A single arginine stands on a strand at this binding site, offering a positive charge beside a patch of aromatic and aliphatic side chains. The target is 3-methyl-2-oxobutanoate hydroxymethyltransferase from Nonlabens, possibly just one domain of it, and the binder is a 63-residue minibinder with three helices.

Target sequence: MSEKQKPAEAVRDFFDFFHKKDTVSMKLMMVDHIILNSLIISETKGRKIIHTPVDSFLKSIAQIPDSVSFEERLIQIKTTNSKDIATVNASYEFYMNEGFTHNGTNVFTLLYIDDKWKIASITDTRQYP

Starting binder: MTPAEQSAQLIAFAFAFFVFEIPPDKKKLAGMTDEDKAALLKKMKSARPDLSDEELQDFVDEI

All structures and binding changes here are a model's predictions rather than observations.

The arginine is the target's R126, and it starts in a salt bridge with binder E21. Next door, at the end of helix 1, binder F20 sits among the target's F18, I64, F70, F94 and M96. Each design makes substitutions in the running best, which at first is the starting binder.

## Design 1: A16I/F17W

A16I/F17W underperforms the starting binder in silico and is set aside. In helix 1, isoleucine 16 adds target I64 to alanine's contacts with V68 and M96, while tryptophan 17 meets only M96, as phenylalanine did. Elsewhere, binder V19, F20 and K43 lose packing against target I61, M96 and P65, respectively. The combined bulk may shift the helix.

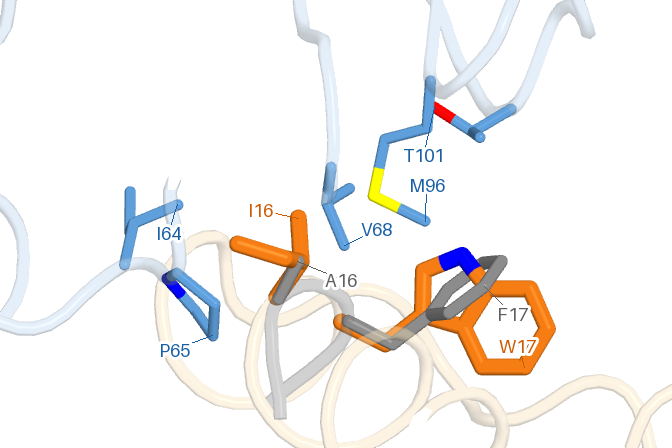
A16I/F17W near target I64, V68 and M96, with old side chains gray, new ones orange and target residues blue. Each close-up shows one of several predicted models, with close polar atoms joined by dashes; the text follows the consensus of the predictions, so the two can differ.

## Design 2: F13I/E21D

F13I/E21D outperforms the starting binder in silico and becomes the running best. In helix 1, isoleucine only grazes the target's M96 and N97, where phenylalanine packed. In the following loop, the shorter aspartate leaves target I50 but keeps the R126 salt bridge and a backbone hydrogen bond to Y128. Binder F20 trades its M96 contact for a backbone bond to Y128. The loop may sit better, though neither substitution can be credited alone.

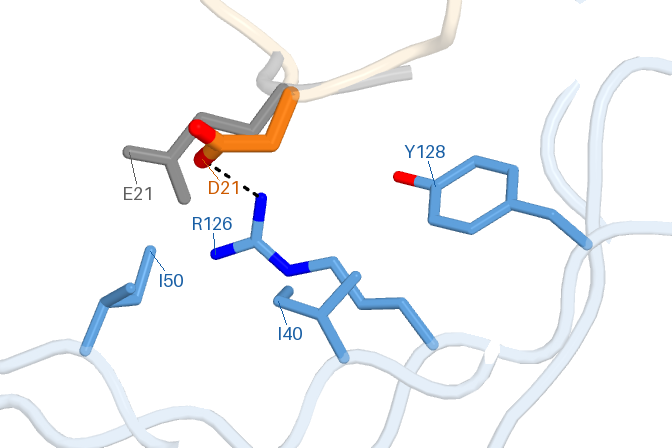
E21D beside target I50, R126 and Y128.

## Design 3: D21E/R48Q

In silico, D21E/R48Q underperforms the running best. Glutamate keeps aspartate's bonds to target R126 and Y128. In the loop after helix 2, glutamine replaces arginine's packing on target S56 with hydrogen bonds to that residue's backbone and to S60. However, binder F20 loses its bond to Y128, and binder D50 its bond to S56. New hydrogen bonds can come at the expense of existing ones.

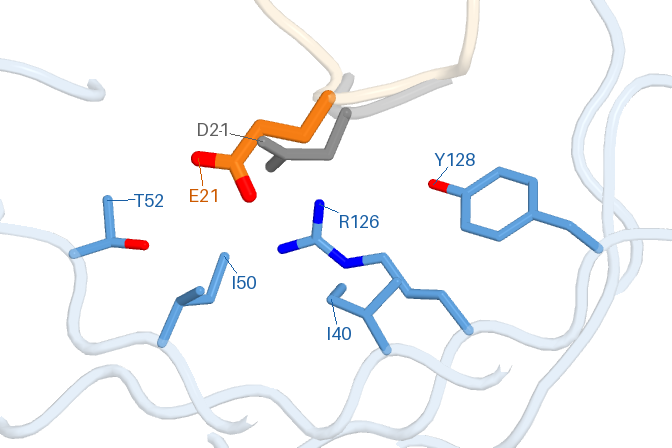
D21E with target I50, R126 and Y128.

## Design 4: F20W/D50A

F20W/D50A underperforms by a wide margin in silico. The model cannot place this binder reliably, so its contacts are unknown. Tryptophan enlarges the ring in the target's hydrophobic pocket, while alanine removes a loop side chain that packed on target P53 and hydrogen-bonded to S56. Either could be responsible.

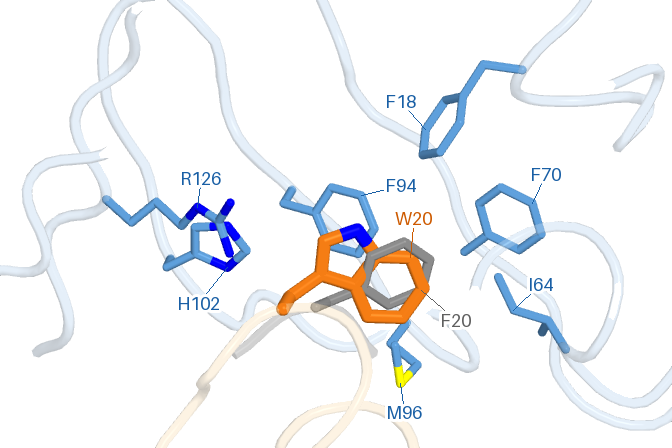
F20W among target F18, I64, F70 and F94.

## Design 5: Q6K/D21G

Q6K/D21G performs on a par with the running best in silico and is not kept. Position 6, in helix 1, has no lasting contact before or after. Glycine 21 gives up the salt bridge to target R126 but retains the backbone bond to Y128, and binder I22 gains one too. This suggests that the salt bridge is dispensable.

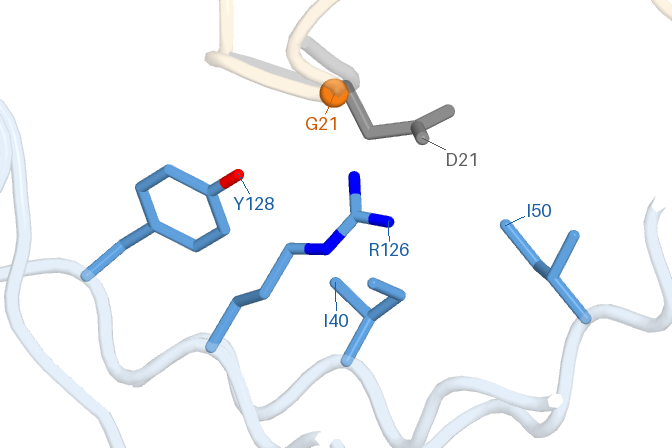
D21G near target R126 and Y128.

## Design 6: F15Y

F15Y outperforms the running best in silico and is carried forward. The helix 1 ring still packs on the target's Q63 and I64, and now also rests on S60 and hydrogen-bonds to its backbone. As the only change, the added hydroxyl earns the credit, probably by supplying a polar partner without sacrificing aromatic packing.

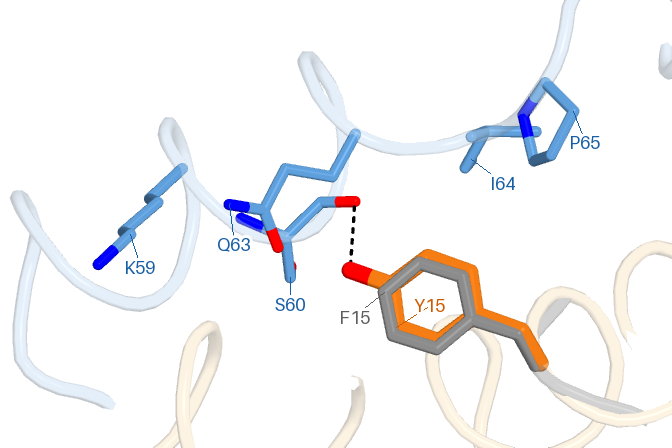
F15Y against target S60, Q63 and I64.

## Design 7: K43M

With K43M, performance in silico is essentially unchanged, and lysine stays. In helix 2, lysine hydrogen-bonds to the backbone of target Q63 and packs on P65. Methionine keeps only the packing, so a long side chain seems sufficient here even without a charged tip.

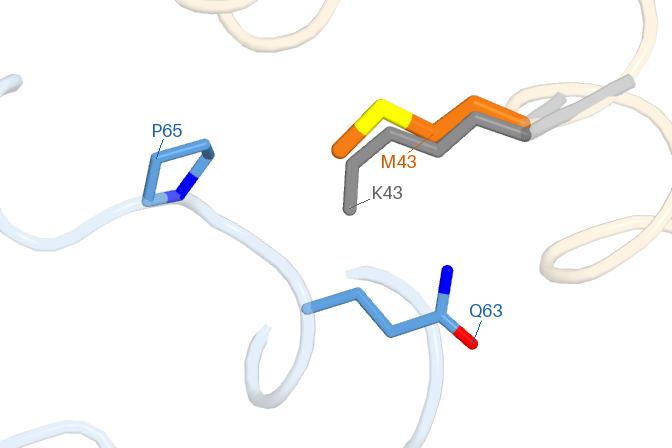
K43M beside target Q63 and P65.

## Design 8: Q9D/K43S

Q9D/K43S greatly underperforms in silico. No dependable complex emerges. In the running best, Q9 of helix 1 hydrogen-bonds to target S67, and K43 reaches Q63 and P65. Both replacements are shorter and may fall short of these partners, and aspartate adds a negative charge.

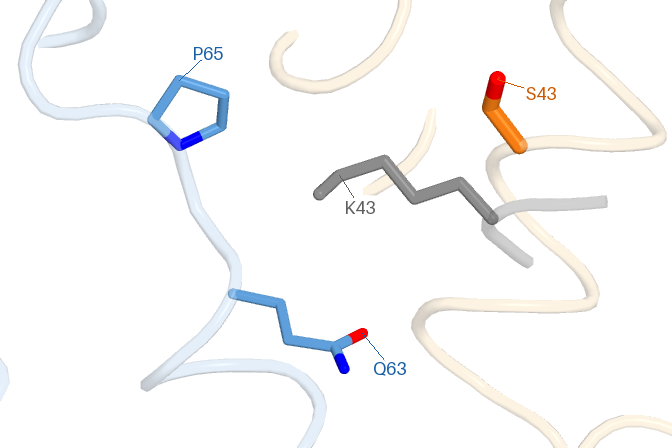
K43S near target Q63 and P65, overlaid on the earlier design's pose.

## Design 9: P23Y/K43V

The P23Y/K43V design underperforms in silico. In the loop, tyrosine keeps proline's contact with target Y128 and extends to S42 and K45. Valine 43, however, loses both the Q63 hydrogen bond and the P65 packing, merely brushing Q63. Its short reach may be the cost, as may the loss of proline's rigidity.

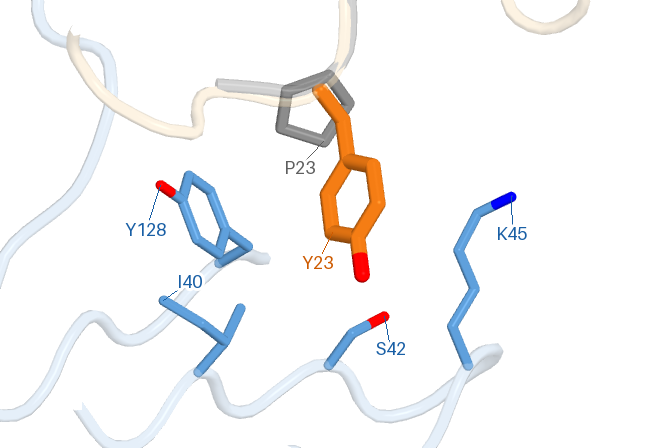
P23Y with target S42, K45 and Y128.

## Design 10: F20M/R48I

F20M/R48I underperforms severely in silico. Its binding position is too uncertain for contacts to be read. Methionine removes the ring that lay against the target's F18, F70 and F94, and isoleucine replaces the long arginine that rested on target S56. Two separate parts of the interface are thus altered at once.

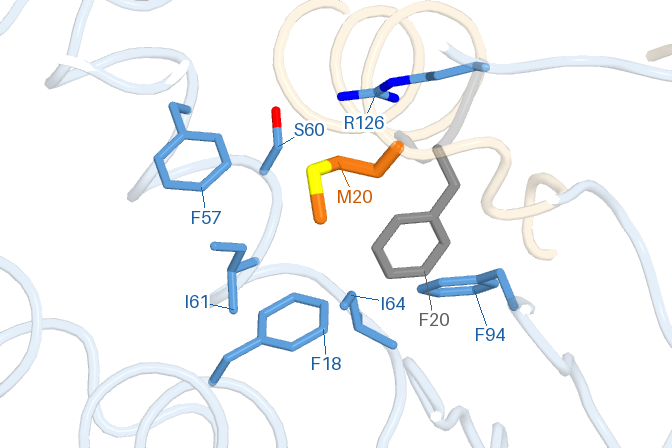
F20M near target F18, I64 and F94.

## Design 11: A47Q/R48A

In silico, A47Q/R48A heavily underperforms the running best. Again the model settles on no clear placement. Binder A47, at the end of helix 2, sat against target S60, where glutamine may not fit. Alanine at 48 meanwhile removes most of the side chain that covered target S56.

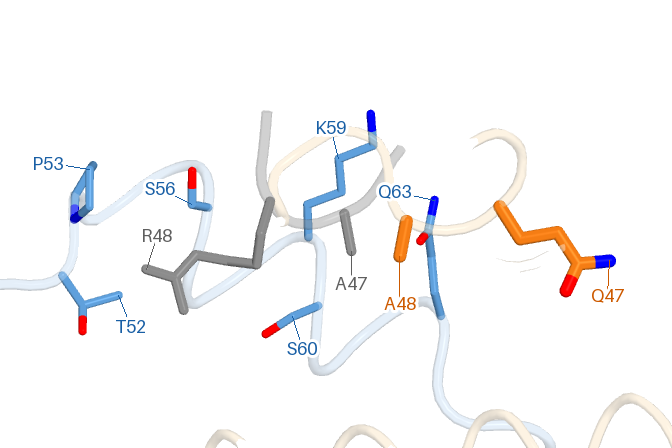
A47Q/R48A near target S56 and S60, overlaid on the earlier design's pose.

## Design 12: D21N/A47Y

D21N/A47Y also underperforms by far in silico. There is no trustworthy structure to inspect. Asparagine cannot form a salt bridge with target R126, but design 5 tolerated that loss. Suspicion therefore falls more on the large tyrosine at 47, where only a methyl group faced target S60.

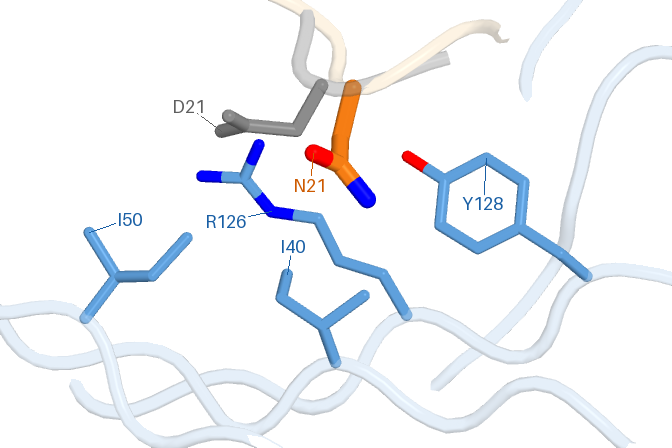
D21N beside target R126 and Y128.

## Design 13: F17M/D21Y

F17M/D21Y outperforms the running best in silico and takes its place. Methionine 17 packs on target M96 as phenylalanine did. Tyrosine 21 abandons the R126 salt bridge, lies against the target's I40 and I50, and keeps the backbone bond to Y128. Binder F20 loses its backbone bond to R126. Covering the isoleucines plausibly outweighs these polar losses, although methionine may contribute too.

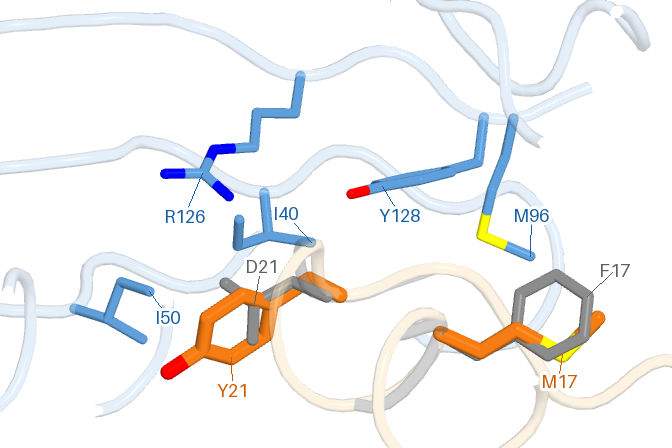
F17M/D21Y with target I40, I50, M96, R126 and Y128.

## Design 14: I22F

On its own, I22F underperforms in silico. The loop residue keeps its packing on target F94, T101, H102 and Y128, and adds M96 and a backbone bond to Y128. Binder F20 also regains its bond to R126. These contacts do not explain the result, though the larger ring might strain the loop.

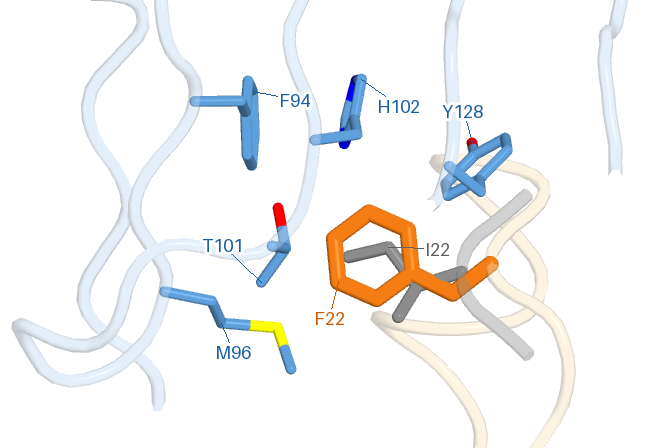
I22F among target F94, M96, T101, H102 and Y128.

## Design 15: F20M/E55L

F20M/E55L underperforms the running best in silico. Methionine still meets target F18, F70 and F94 but misses I64, and binder M17 leaves target M96. New hydrogen bonds to target R126 and T52 do not compensate. Position 55, in helix 3, goes from grazing the target's K48 to having no stable partner, so poorer filling of the pocket is the likelier cause.

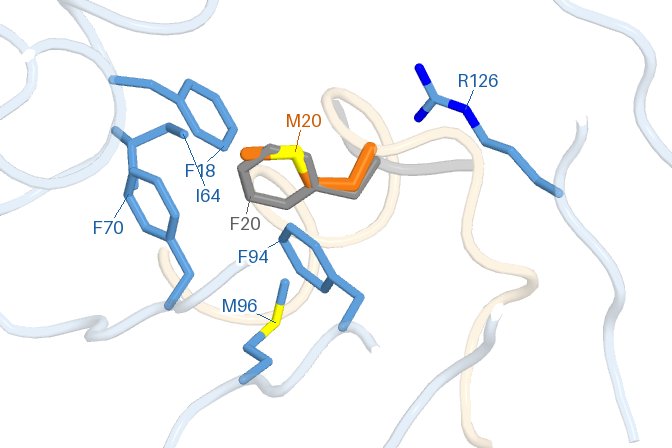
F20M with target F18, I64, F70 and F94.

## Design 16: F20W

Alone, F20W roughly matches the running best in silico, and phenylalanine is retained. Tryptophan preserves the pocket contacts and adds target I61, while binder I22 loses touch with H102. The pocket apparently accepts a larger aromatic ring. This points toward D50A as the problem in design 4, although the surrounding sequence has since changed.

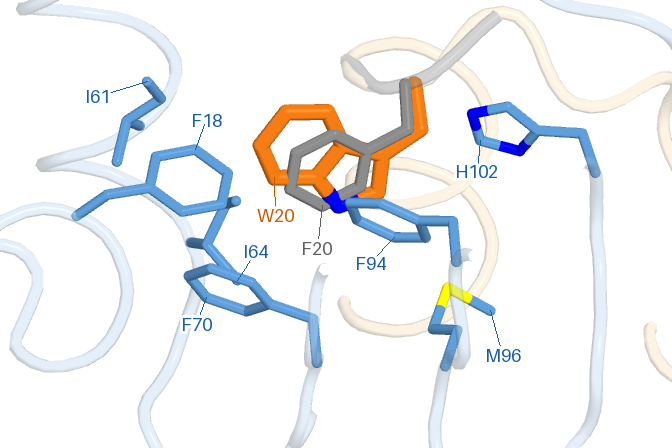
F20W among target F18, I61, I64, F70 and F94.

## Design 17: E62Q

E62Q makes no appreciable difference in silico and is not adopted. Removing this charge from helix 3 breaks the salt bridge to target K45, leaving glutamine without a regular partner. Exposed ion pairs often contribute little because water competes for both charges, which may be the case here.

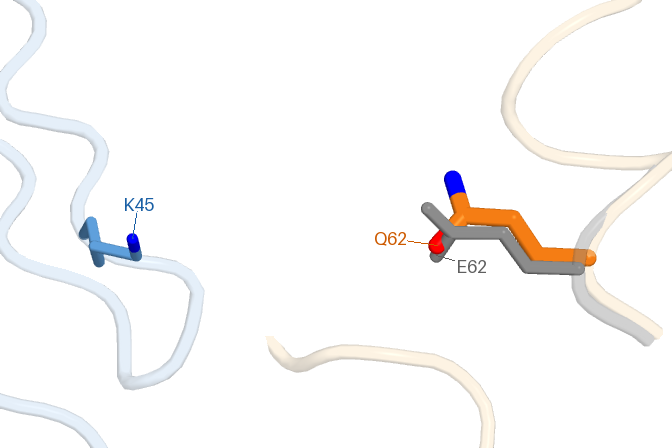
E62Q beside target K45.

## Design 18: F20M/R48K

F20M/R48K underperforms sharply in silico. As in design 15, methionine misses target I64 and binder M17 leaves M96. Lysine 48 keeps arginine's charge but drops its packing on target S56 and only skims S60, while binder D50 comes away from P53. The larger decline here suggests that arginine's shape matters beyond its charge.

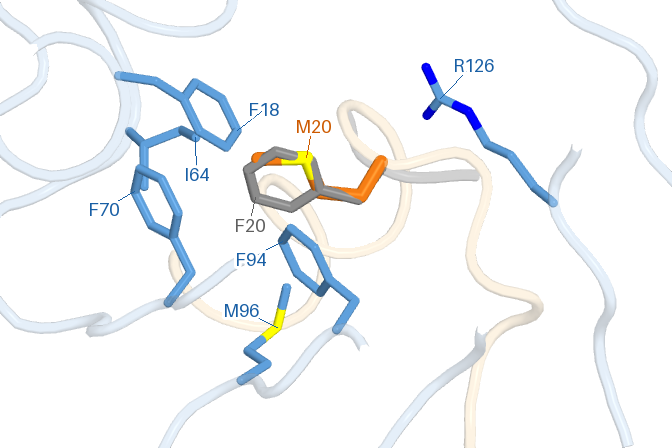
F20M near target F18, I64, F70 and F94.

## Design 19: A12Y/D50W

In silico, A12Y/D50W underperforms by a large margin. Tyrosine 12, in helix 1, packs on target P65 as alanine did. Tryptophan 50 covers target P53 and S56 but loses aspartate's hydrogen bond. Binder Y15 switches its bond from the S60 backbone to Q63, and binder A16 and V19 lose target V68 and I64, respectively. The added bulk appears to unseat helix 1.

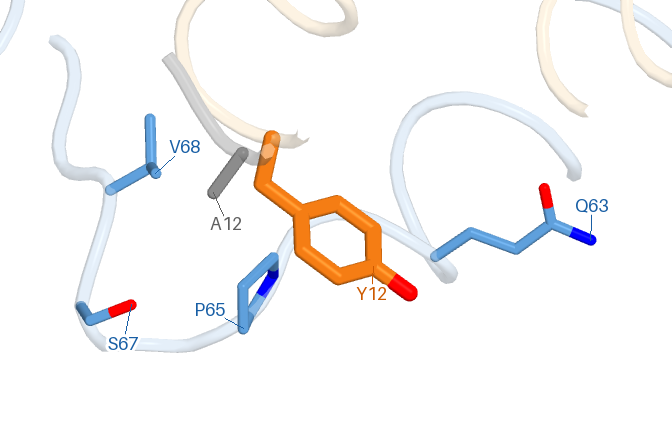
A12Y near target Q63, P65, S67 and V68.

## What the target asks of a binder

The overall best is design 13, which carries F13I, F15Y, F17M and E21Y relative to the starting binder. It far outperforms that binder in silico, and its interface is predicted with confidence.

Final binder: MTPAEQSAQLIAIAYAMFVFYIPPDKKKLAGMTDEDKAALLKKMKSARPDLSDEELQDFVDEI

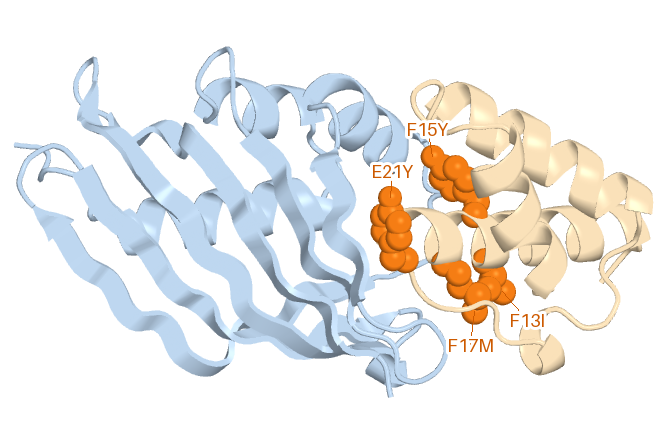
The final complex, with the target pale blue, the binder pale orange and side chains that differ from the start shown as orange spheres.

The predictions favor an aromatic side chain, phenylalanine or tryptophan, at binder position 20 to fill the pocket formed by target F18, I64, F70 and F94. Tyrosine suits position 15, where it combines packing with a hydrogen bond to the target's S60 backbone. The best design also has tyrosine at 21, covering target I40 and I50 while its backbone bonds to Y128, and it prefers isoleucine to phenylalanine at 22. Salt bridges to target R126 and K45 appear optional.

On evidence mostly from paired substitutions, the predictions also favor small side chains at binder positions 12, 16 and 47, and a long one at 43 to reach target P65. Binder R48 and D50 are best kept against the target's S56 and P53, since every design that replaces either underperforms in silico. The changes to avoid are methionine at 20, shortening at 43, and extra bulk where an alanine already touches the target.